The target is phosphoribosylpyrophosphate synthetase from Thalassospira.

Target sequence: MNLSELQEIATLKGFTHHFSAAGNHVTCDGKEVSYSANDLTIIDSRSVDSGTDPGDDATLYMIEACDGTRGTLIVPSSFYTEHEKAELIDHLRSQQRESKSGNP

Starting binder, a nanobody numbered sequentially along its chain: EVQLVESGGGLVQPGGSLTLSCAASGSSSRFKYWAWYRQAPGKKRELVAEIFEGGSTKYMDSVKGRFTISRDNAKNSVYLQMNSLRAEDTAVYYCAALTKDEYGRLEFHWGQGTLVTVSS

This is the structural model for those sequences.
């Protein structure tokens, strides 16, 4: 599956907003509202192999914000060349819980 | 045009079992994803189970261990085996699918639904 297919599936599941990394915080649909990593919960994720170049891999995260907003965040492997984005993603992953359980 | 038709709904006692089926007609497309949704009266539609092209599955917590989603690629069909049915499983069940045509275009399809009633 590619990112386009995963994005359509995420939309069907109610993850209709588009989150973007902006330095060490996350914006939604280009609006002024911003979230910290602590405001976000990863509900689900799926990775894609986008080609023969390992640097083209990406992960689609299905995220719920503390205000109930549901959306997707696409994290290409190139994010890790930017210090603030890499720290943001690492912070999000460190807080990750499965959507159906509270397991650490 | 792909059309999805659900079947297998009906009245069943608590603890009973049903198998829902959903078959696609007009099949010129690849099925990338299938899902079962349900909607009880006065409630929002909710995702019950999903199956991806690669065969991986996911379930809502309340049905995990009781329901099984499966597919048959040769028949362009998806199934939901429902065991240990409870009154709260009463709903209209909808099939959904994501298809990809020969031009690479993605399209969602929904069935019209099949009613499942769990009642003594």
């Amino acid at each position: 599956m590619n990112l386009s297919e995963l994005q359509e599936i995420a939309t069907l599941k109610g993850f209709t907003h588009h989150f973007s990394a902006a330095g060490n915080h996350v914006t939604c649909d280009g609006k002024e509202v911003s979230y910290s990593a602590n405001d976000l919960t990863i509900i689900d994720s799926r990775s894609v192999d986008s080609g023969t170049d390992p640097g083209d891999d990406a992960t689609l995260y299905m995220i719920e914000a503390c205000d109930g907003t549901r959306g997707t965040l696409i994290v290409p492997s190139s994010f890790y060349t930017e210090h603030e984005k890499a720290e943001l993603i690492d912070h999000l992953r460190s807080q990750q819980r499965e959507s159906k359980s509270g397991n650490p | 045009e792909v059309q999805l038709v659900e079947s297998g709904g009906g009245l069943v006692q608590p603890g009973g079992s049903l198998t829902l089926s959903c078959a696609a007609s007009g099949s010129s497309s690849r099925f990338k994803y299938w899902a079962w949704y349900r909607q009880a009266p006065g409630k929002k539609r909710e995702l019950v189970a999903e199956i991806f092209e690669g065969g991986s599955t996911k379930y809502m917590d309340s049905v995990k261990g009781r329901f099984t989603i499966s597919r048959d690629n040769a028949k362009n069909s998806v199934y939901l085996q429902m065991n240990s049915l409870r009154a709260e499983d009463t709903a209209v069940y909808y099939c959904a699918a994501l298809t990809k045509d020969e031009y690479g275009r993605l399209e969602f399809h929904w069935g019209q639904g099949t009613l499942v009633t769990v009642s003594s």

Every structure and binding effect described here is computed rather than measured.

## Mutant 1: F52K and K100S

In the binder, F52 of CDR2 rests against target M1, I9 and R46, while K100 of CDR3 forms a salt bridge with target E5. Swapping them for lysine and serine is predicted to weaken binding greatly. No reliable pose emerges. Losing a ring and a charge pair could both hurt, but their effects cannot be separated. The starting design remains the incumbent, the best so far.

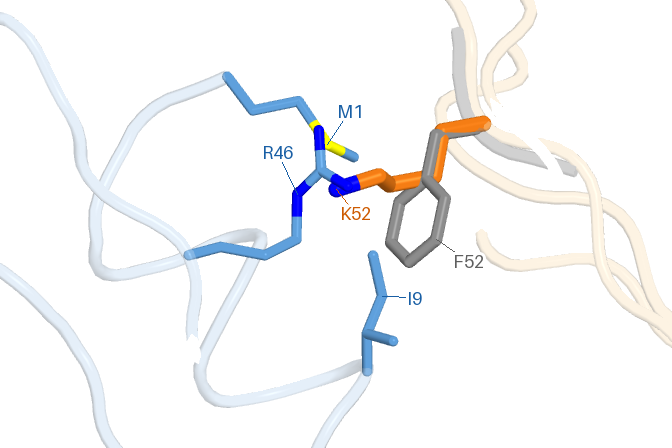
F52K laid onto the earlier pose, with the old side chain gray, the new one orange and target M1, I9 and R46 blue. Throughout, dashed lines are the polar contacts of just the one model drawn; the text follows the consensus of the predictions, so the two can differ.

## Mutant 2: F52Y and E102Y

F52Y adds a hydroxyl to the ring lying on target M1, I9 and R46, and E102Y replaces a CDR3 residue with no stable target contact. In the model, the pair seems to help binding. Y52 keeps the same partners and Y102 gains none, so the contacts do not explain the improvement. Both swaps enter the incumbent.

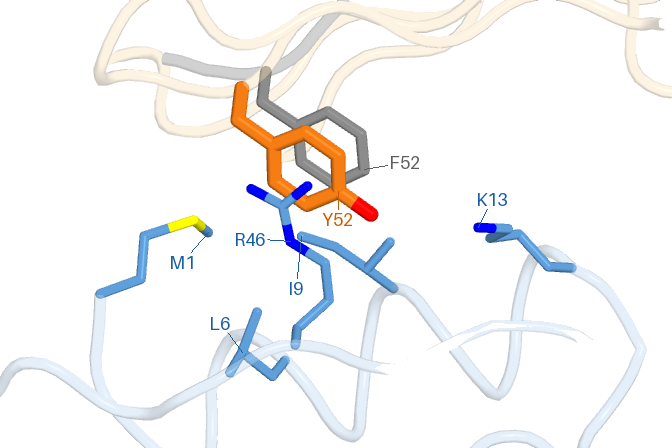
F52Y among target M1, L6, I9, K13 and R46.

## Mutant 3: E50W

Binder E50, in CDR2, touches target K13 and forms a salt bridge with it, though it also sits near the like-charged target D44. Against the incumbent, E50W is predicted to lose heavily on binding. The model cannot place this mutant with confidence. Tryptophan removes the charge that pairs with K13 and may also be too bulky.

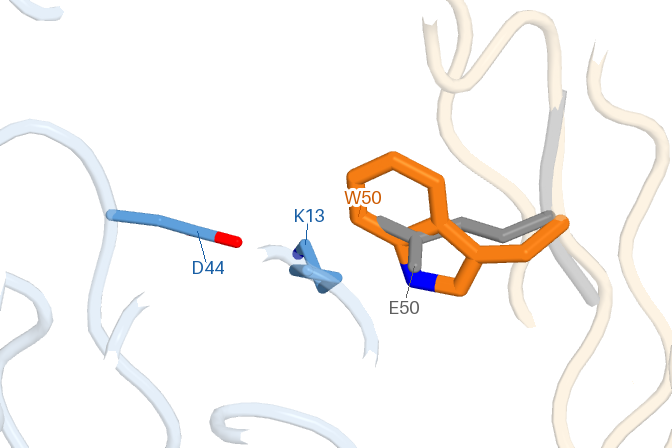
E50W laid onto the earlier pose beside target K13 and D44.

## Mutant 4: F108I

Binder F108, in CDR3, lies against E8, I9 and L12 on a target helix. F108I is computed to be an affinity-enhancing swap, and it joins the incumbent. I108 keeps only L12, while binder L98 and L106 gain packing against E8. The smaller side chain may let its neighbours settle closer to the helix.

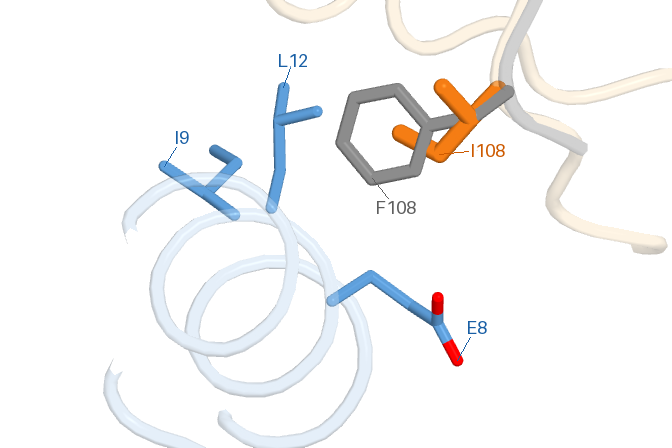
F108I beside target E8, I9 and L12.

## Mutant 5: K58R and L98N

Binder K58, in CDR2, touches target D44 and pairs with its charge, while L98, in CDR3, contacts target E5, E8 and I9. Together, K58R and L98N are expected to strongly disfavor complex formation. There is no trustworthy pose to inspect. Polar asparagine may suit the helix face poorly, or arginine may fit differently despite keeping the charge.

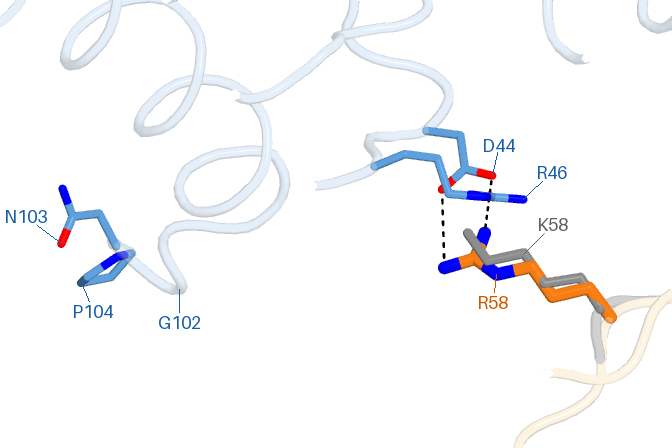
K58R near target D44, R46 and G102 to P104.

## Mutant 6: Y33V and Y52D

These swaps remove two binder rings: Y33, in CDR1, covers target I9 and L12, and Y52 covers target M1, I9 and R46. The mutant's affinity is estimated to be far below the incumbent's. Its placement is uncertain, plausibly because so much packing around I9 disappears. This pair alone cannot show which swap costs more.

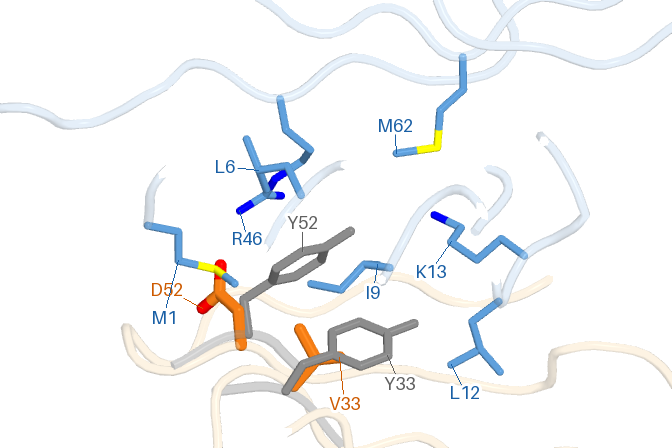
Y33V and Y52D laid onto the earlier pose near target M1, I9, L12 and R46.

## Mutant 7: Y52D

Here aspartate replaces the binder ring on target M1, I9 and R46, with Y33 left intact. The swap weakens predicted binding.

D52 makes no lasting contact. Binder L47 loses its packing with target K13, S56 its hydrogen bond to target R46, and K58 its packing with target D44. Binder E50 gains a salt bridge to R46, and A96 and I108 reach target L12 and T11 respectively, but these apparently cannot replace the ring.

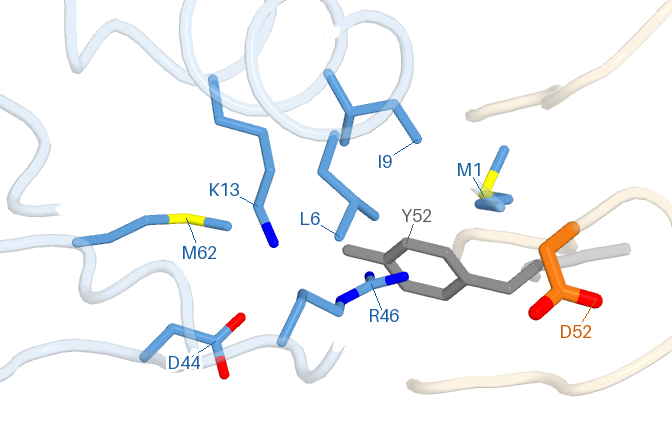
Y52D among target M1, I9, K13, D44 and R46.

## Mutant 8: K100I and I108Y

In the binder's CDR3, K100 pairs with target E5 and I108 touches target L12. In the model, K100I with I108Y seems to hurt binding badly. I100 only grazes E5. Y108 contacts target E8, T11 and L12 and hydrogen-bonds to the side chain and backbone of E8. The lost salt bridge, the larger ring or both may outweigh those new bonds.

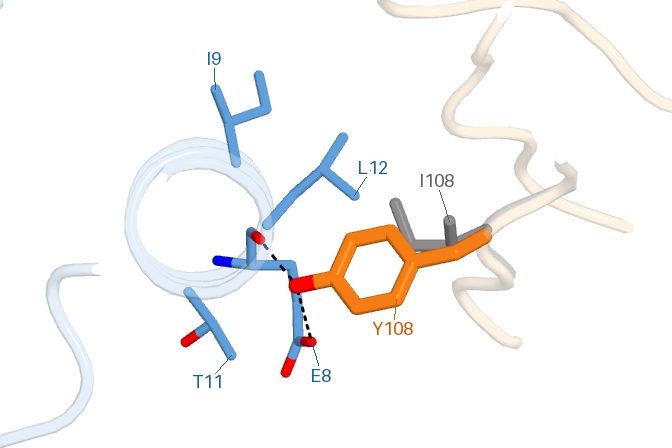
I108Y beside target E8, I9, T11 and L12.

## Mutant 9: A96M

Binder A96, in CDR3, just brushes target L12. Against the incumbent, A96M is predicted to lose on binding. Methionine does pack against L12, and binder K58 gains a hydrogen bond to the backbone of target I43. However, binder W110, L98 and L106 lose contact with target L12, E5 and S4 respectively. The longer side chain probably displaces its neighbours.

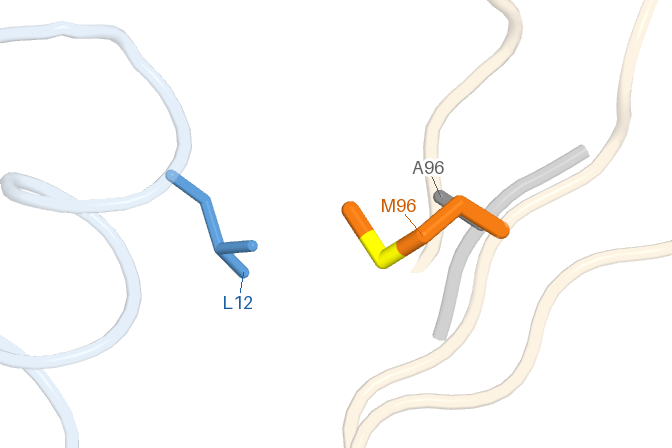
A96M beside target L12.

## Mutant 10: Y52F and I108F

Binder Y52, on target M1, I9 and R46, and I108, on target L12, both return to phenylalanine. The double reversal is computed to be strongly affinity-reducing. F52 keeps the same partners, and F108 adds target E8 and I9, so touching more residues need not mean a better fit. Y102 remains, which suggests it cannot sustain the earlier gains alone.

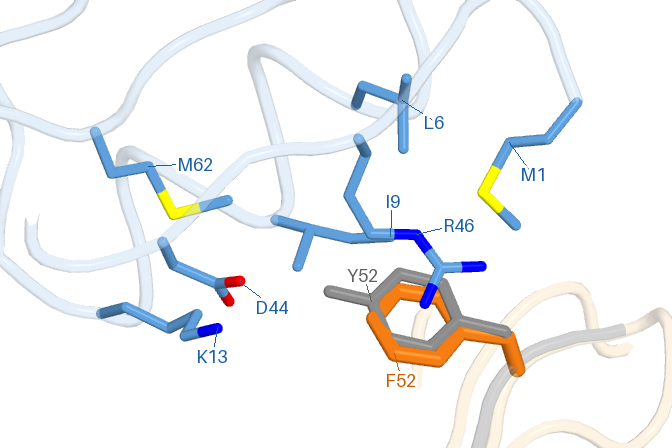
Y52F among target M1, L6, I9 and R46.

## Mutant 11: K32D and K58Y

Binder K32, in CDR1, and K58 touch and form salt bridges with target E5 and D44 respectively. K32D with K58Y is predicted to sharply disfavor complex formation.

D32 puts a negative charge beside E5, and binder K100 loses its bridge to E5 too. Y58 hydrogen-bonds to target R46 and lies against R46, S101 and G102. Losing the charge pairs is a likely cause, though neither swap is tested alone.

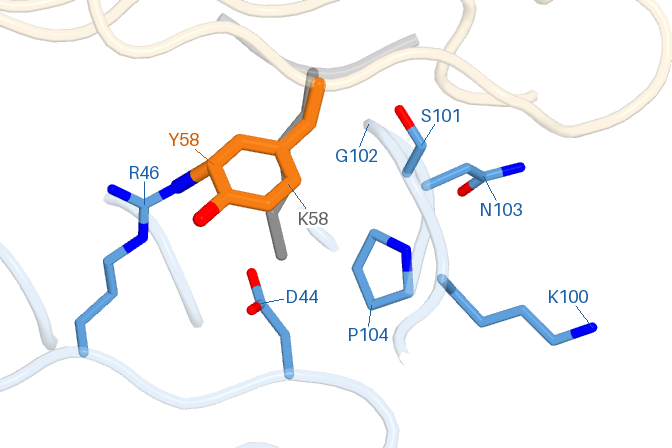
K58Y near target D44, R46, S101 and G102.

## Mutant 12: Y52W

Y52W enlarges the binder ring that covers target M1, I9 and R46. Its affinity is estimated to be close to that of the incumbent, which stays. W52 keeps those partners and adds target L6, while framework L47 of the binder loses target K13. The site appears to tolerate a larger aromatic without rewarding it.

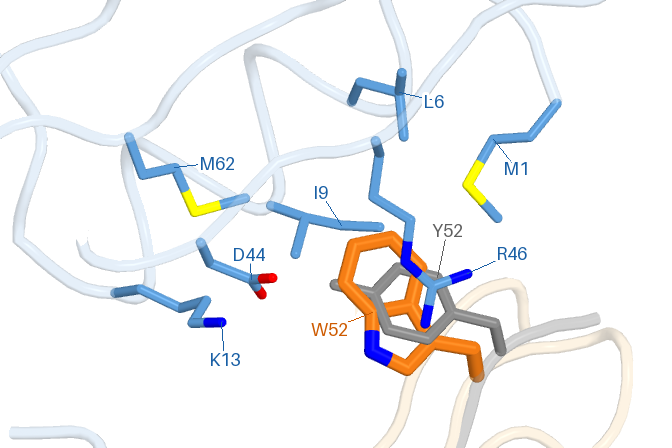
Y52W among target M1, L6, I9 and R46.

## Mutant 13: I108Y

Binder I108, on target L12, becomes tyrosine, this time with binder K100 retained. The swap weakens predicted binding. Y108 again hydrogen-bonds to target E8 and contacts E8, T11 and L12, but binder L98 and L106 lose target E5 and S4. As with phenylalanine, a ring here may crowd the loop. The loss is milder than in mutant 8, suggesting that K100I carries its own cost.

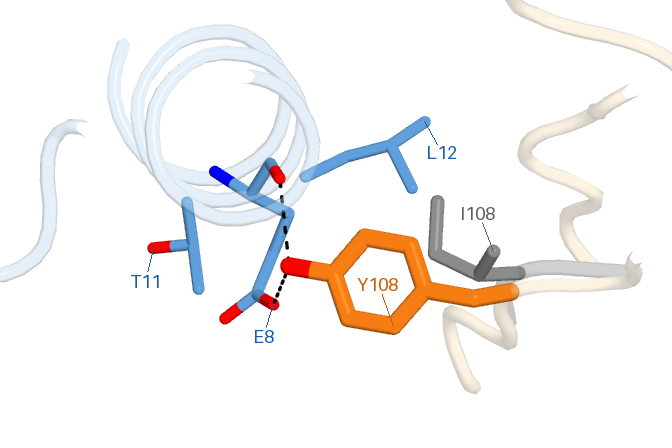
I108Y beside target E8, T11 and L12.

## Mutant 14: Y33V

Binder Y33, which lies over target I9 and L12, now becomes valine with Y52 untouched. In the model, this swap alone seems to hurt binding severely. No dependable pose is found. Valine is hydrophobic, but probably too short to cover this patch as the ring does.

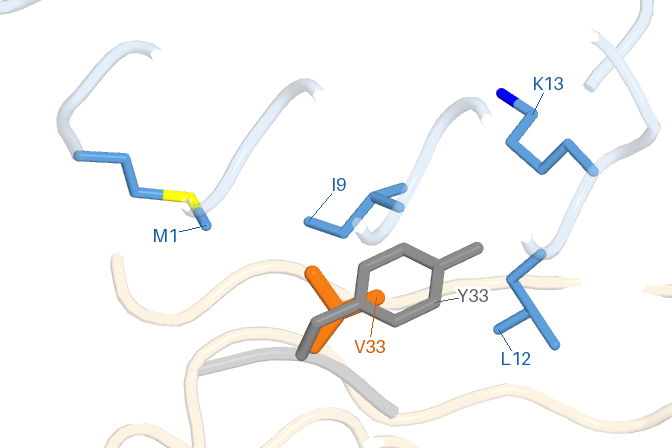
Y33V laid onto the earlier pose near target M1, I9, L12 and K13.

## Mutant 15: Y59T

Binder Y59, in CDR2, has no consistent contact with the target. Against the incumbent, Y59T is predicted to roughly tie on binding, and it is not kept. T59 also finds no partner, which fits a position outside the interface. Binder L47 loses target K13, again at little apparent cost.

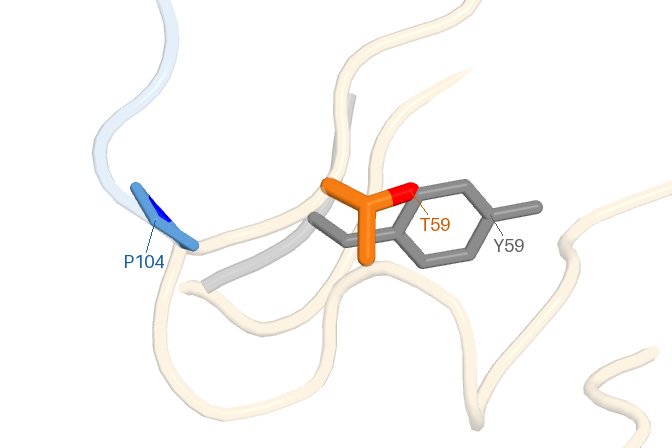
Y59T with target P104.

## Mutant 16: Y52G and L106I

Binder Y52 rests on target M1, I9 and R46, and L106, in CDR3, on target S4, E5 and E8. Y52G with L106I is computed to reduce affinity greatly.

I106 keeps its partners, whereas G52 holds none. Binder E50 gains a bridge to R46, but S56 loses its hydrogen bond there, and binder K32 and K58 lose packing with target E5 and D44. The resemblance to Y52D points to the missing ring, although L106I may contribute.

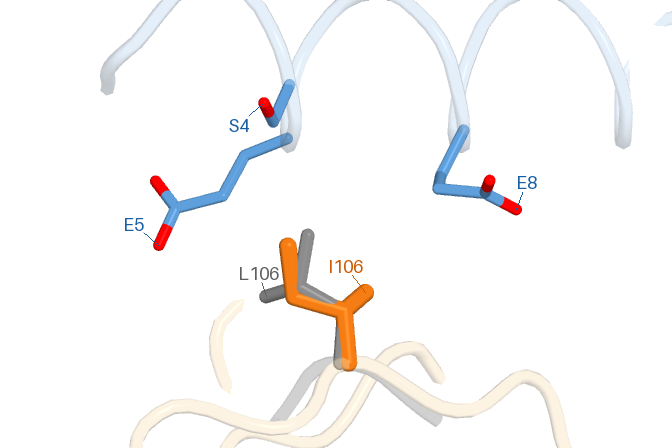
L106I beside target S4, E5 and E8.

## Mutant 17: E50R

E50R reverses the charge of the binder residue that pairs with target K13 and lies near target D44. It is expected to strongly disfavor complex formation, and the model settles on no convincing pose. Arginine could attract D44 but would repel K13. Taken with E50W, this suggests that the K13 bridge, a modest size or both matter here.

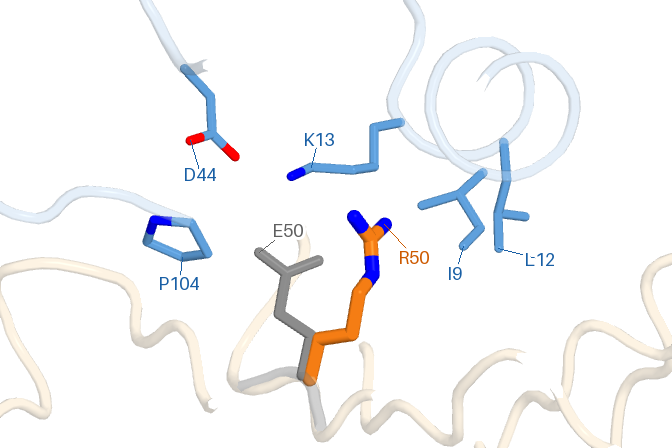
E50R laid onto the earlier pose near target I9, L12, K13 and D44.

## Mutant 18: L98V

L98V shortens the binder side chain that contacts target E5, E8 and I9. Its affinity is estimated to be higher than the incumbent's, and the swap is kept.

V98 trades E5 for target L12. Binder A96 also gains L12 and I108 gains target E8 and T11, while binder L47 and K58 lose packing with target K13 and D44. A compact side chain that stays hydrophobic may seat CDR3 better on the helix.

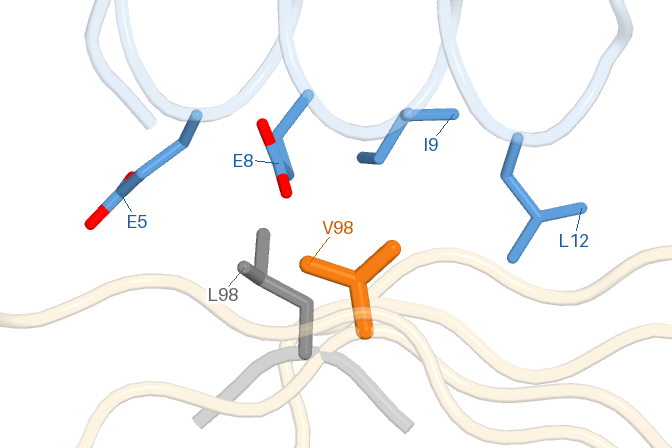
L98V beside target E5, E8, I9 and L12.

## What the target wants

The best design is mutant 18, which carries F52Y, L98V, E102Y and F108I and is predicted to bind far better than the start, with a confidently modelled interface.

Final sequence: EVQLVESGGGLVQPGGSLTLSCAASGSSSRFKYWAWYRQAPGKKRELVAEIYEGGSTKYMDSVKGRFTISRDNAKNSVYLQMNSLRAEDTAVYYCAAVTKDYYGRLEIHWGQGTLVTVSS

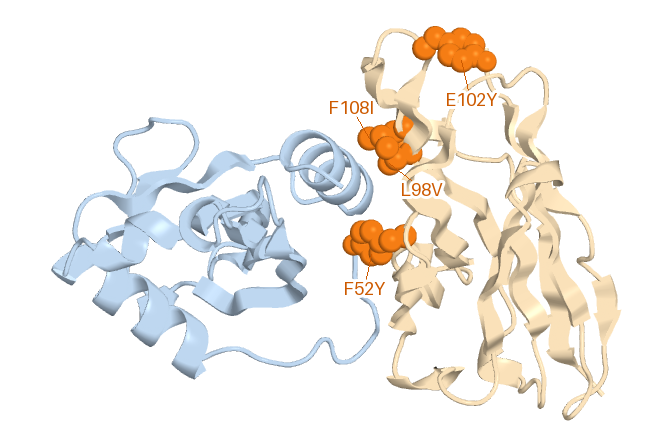
The final complex, with the target pale blue, the binder pale orange and side chains that differ from the start as orange spheres.

The predictions favor aromatic cover over the target's hydrophobic patch: binder Y33 on I9 and L12, and tyrosine or tryptophan at binder position 52 on M1, I9 and R46. In CDR3 they favor compact nonpolar side chains, A96, V98 and I108, against the helix. Binder L106, Y37 and W110 complete that packing.

Around this core, they favor keeping complementary charges: binder K32 and K100 with target E5, binder E50 with target K13, and binder K58 with target D44. The evidence for the lysines comes only from paired swaps.

They disfavor removing the rings at binder positions 33 and 52, placing a bulky or positive residue at 50, and adding bulk at 96 or 108, even when it brings new contacts or hydrogen bonds.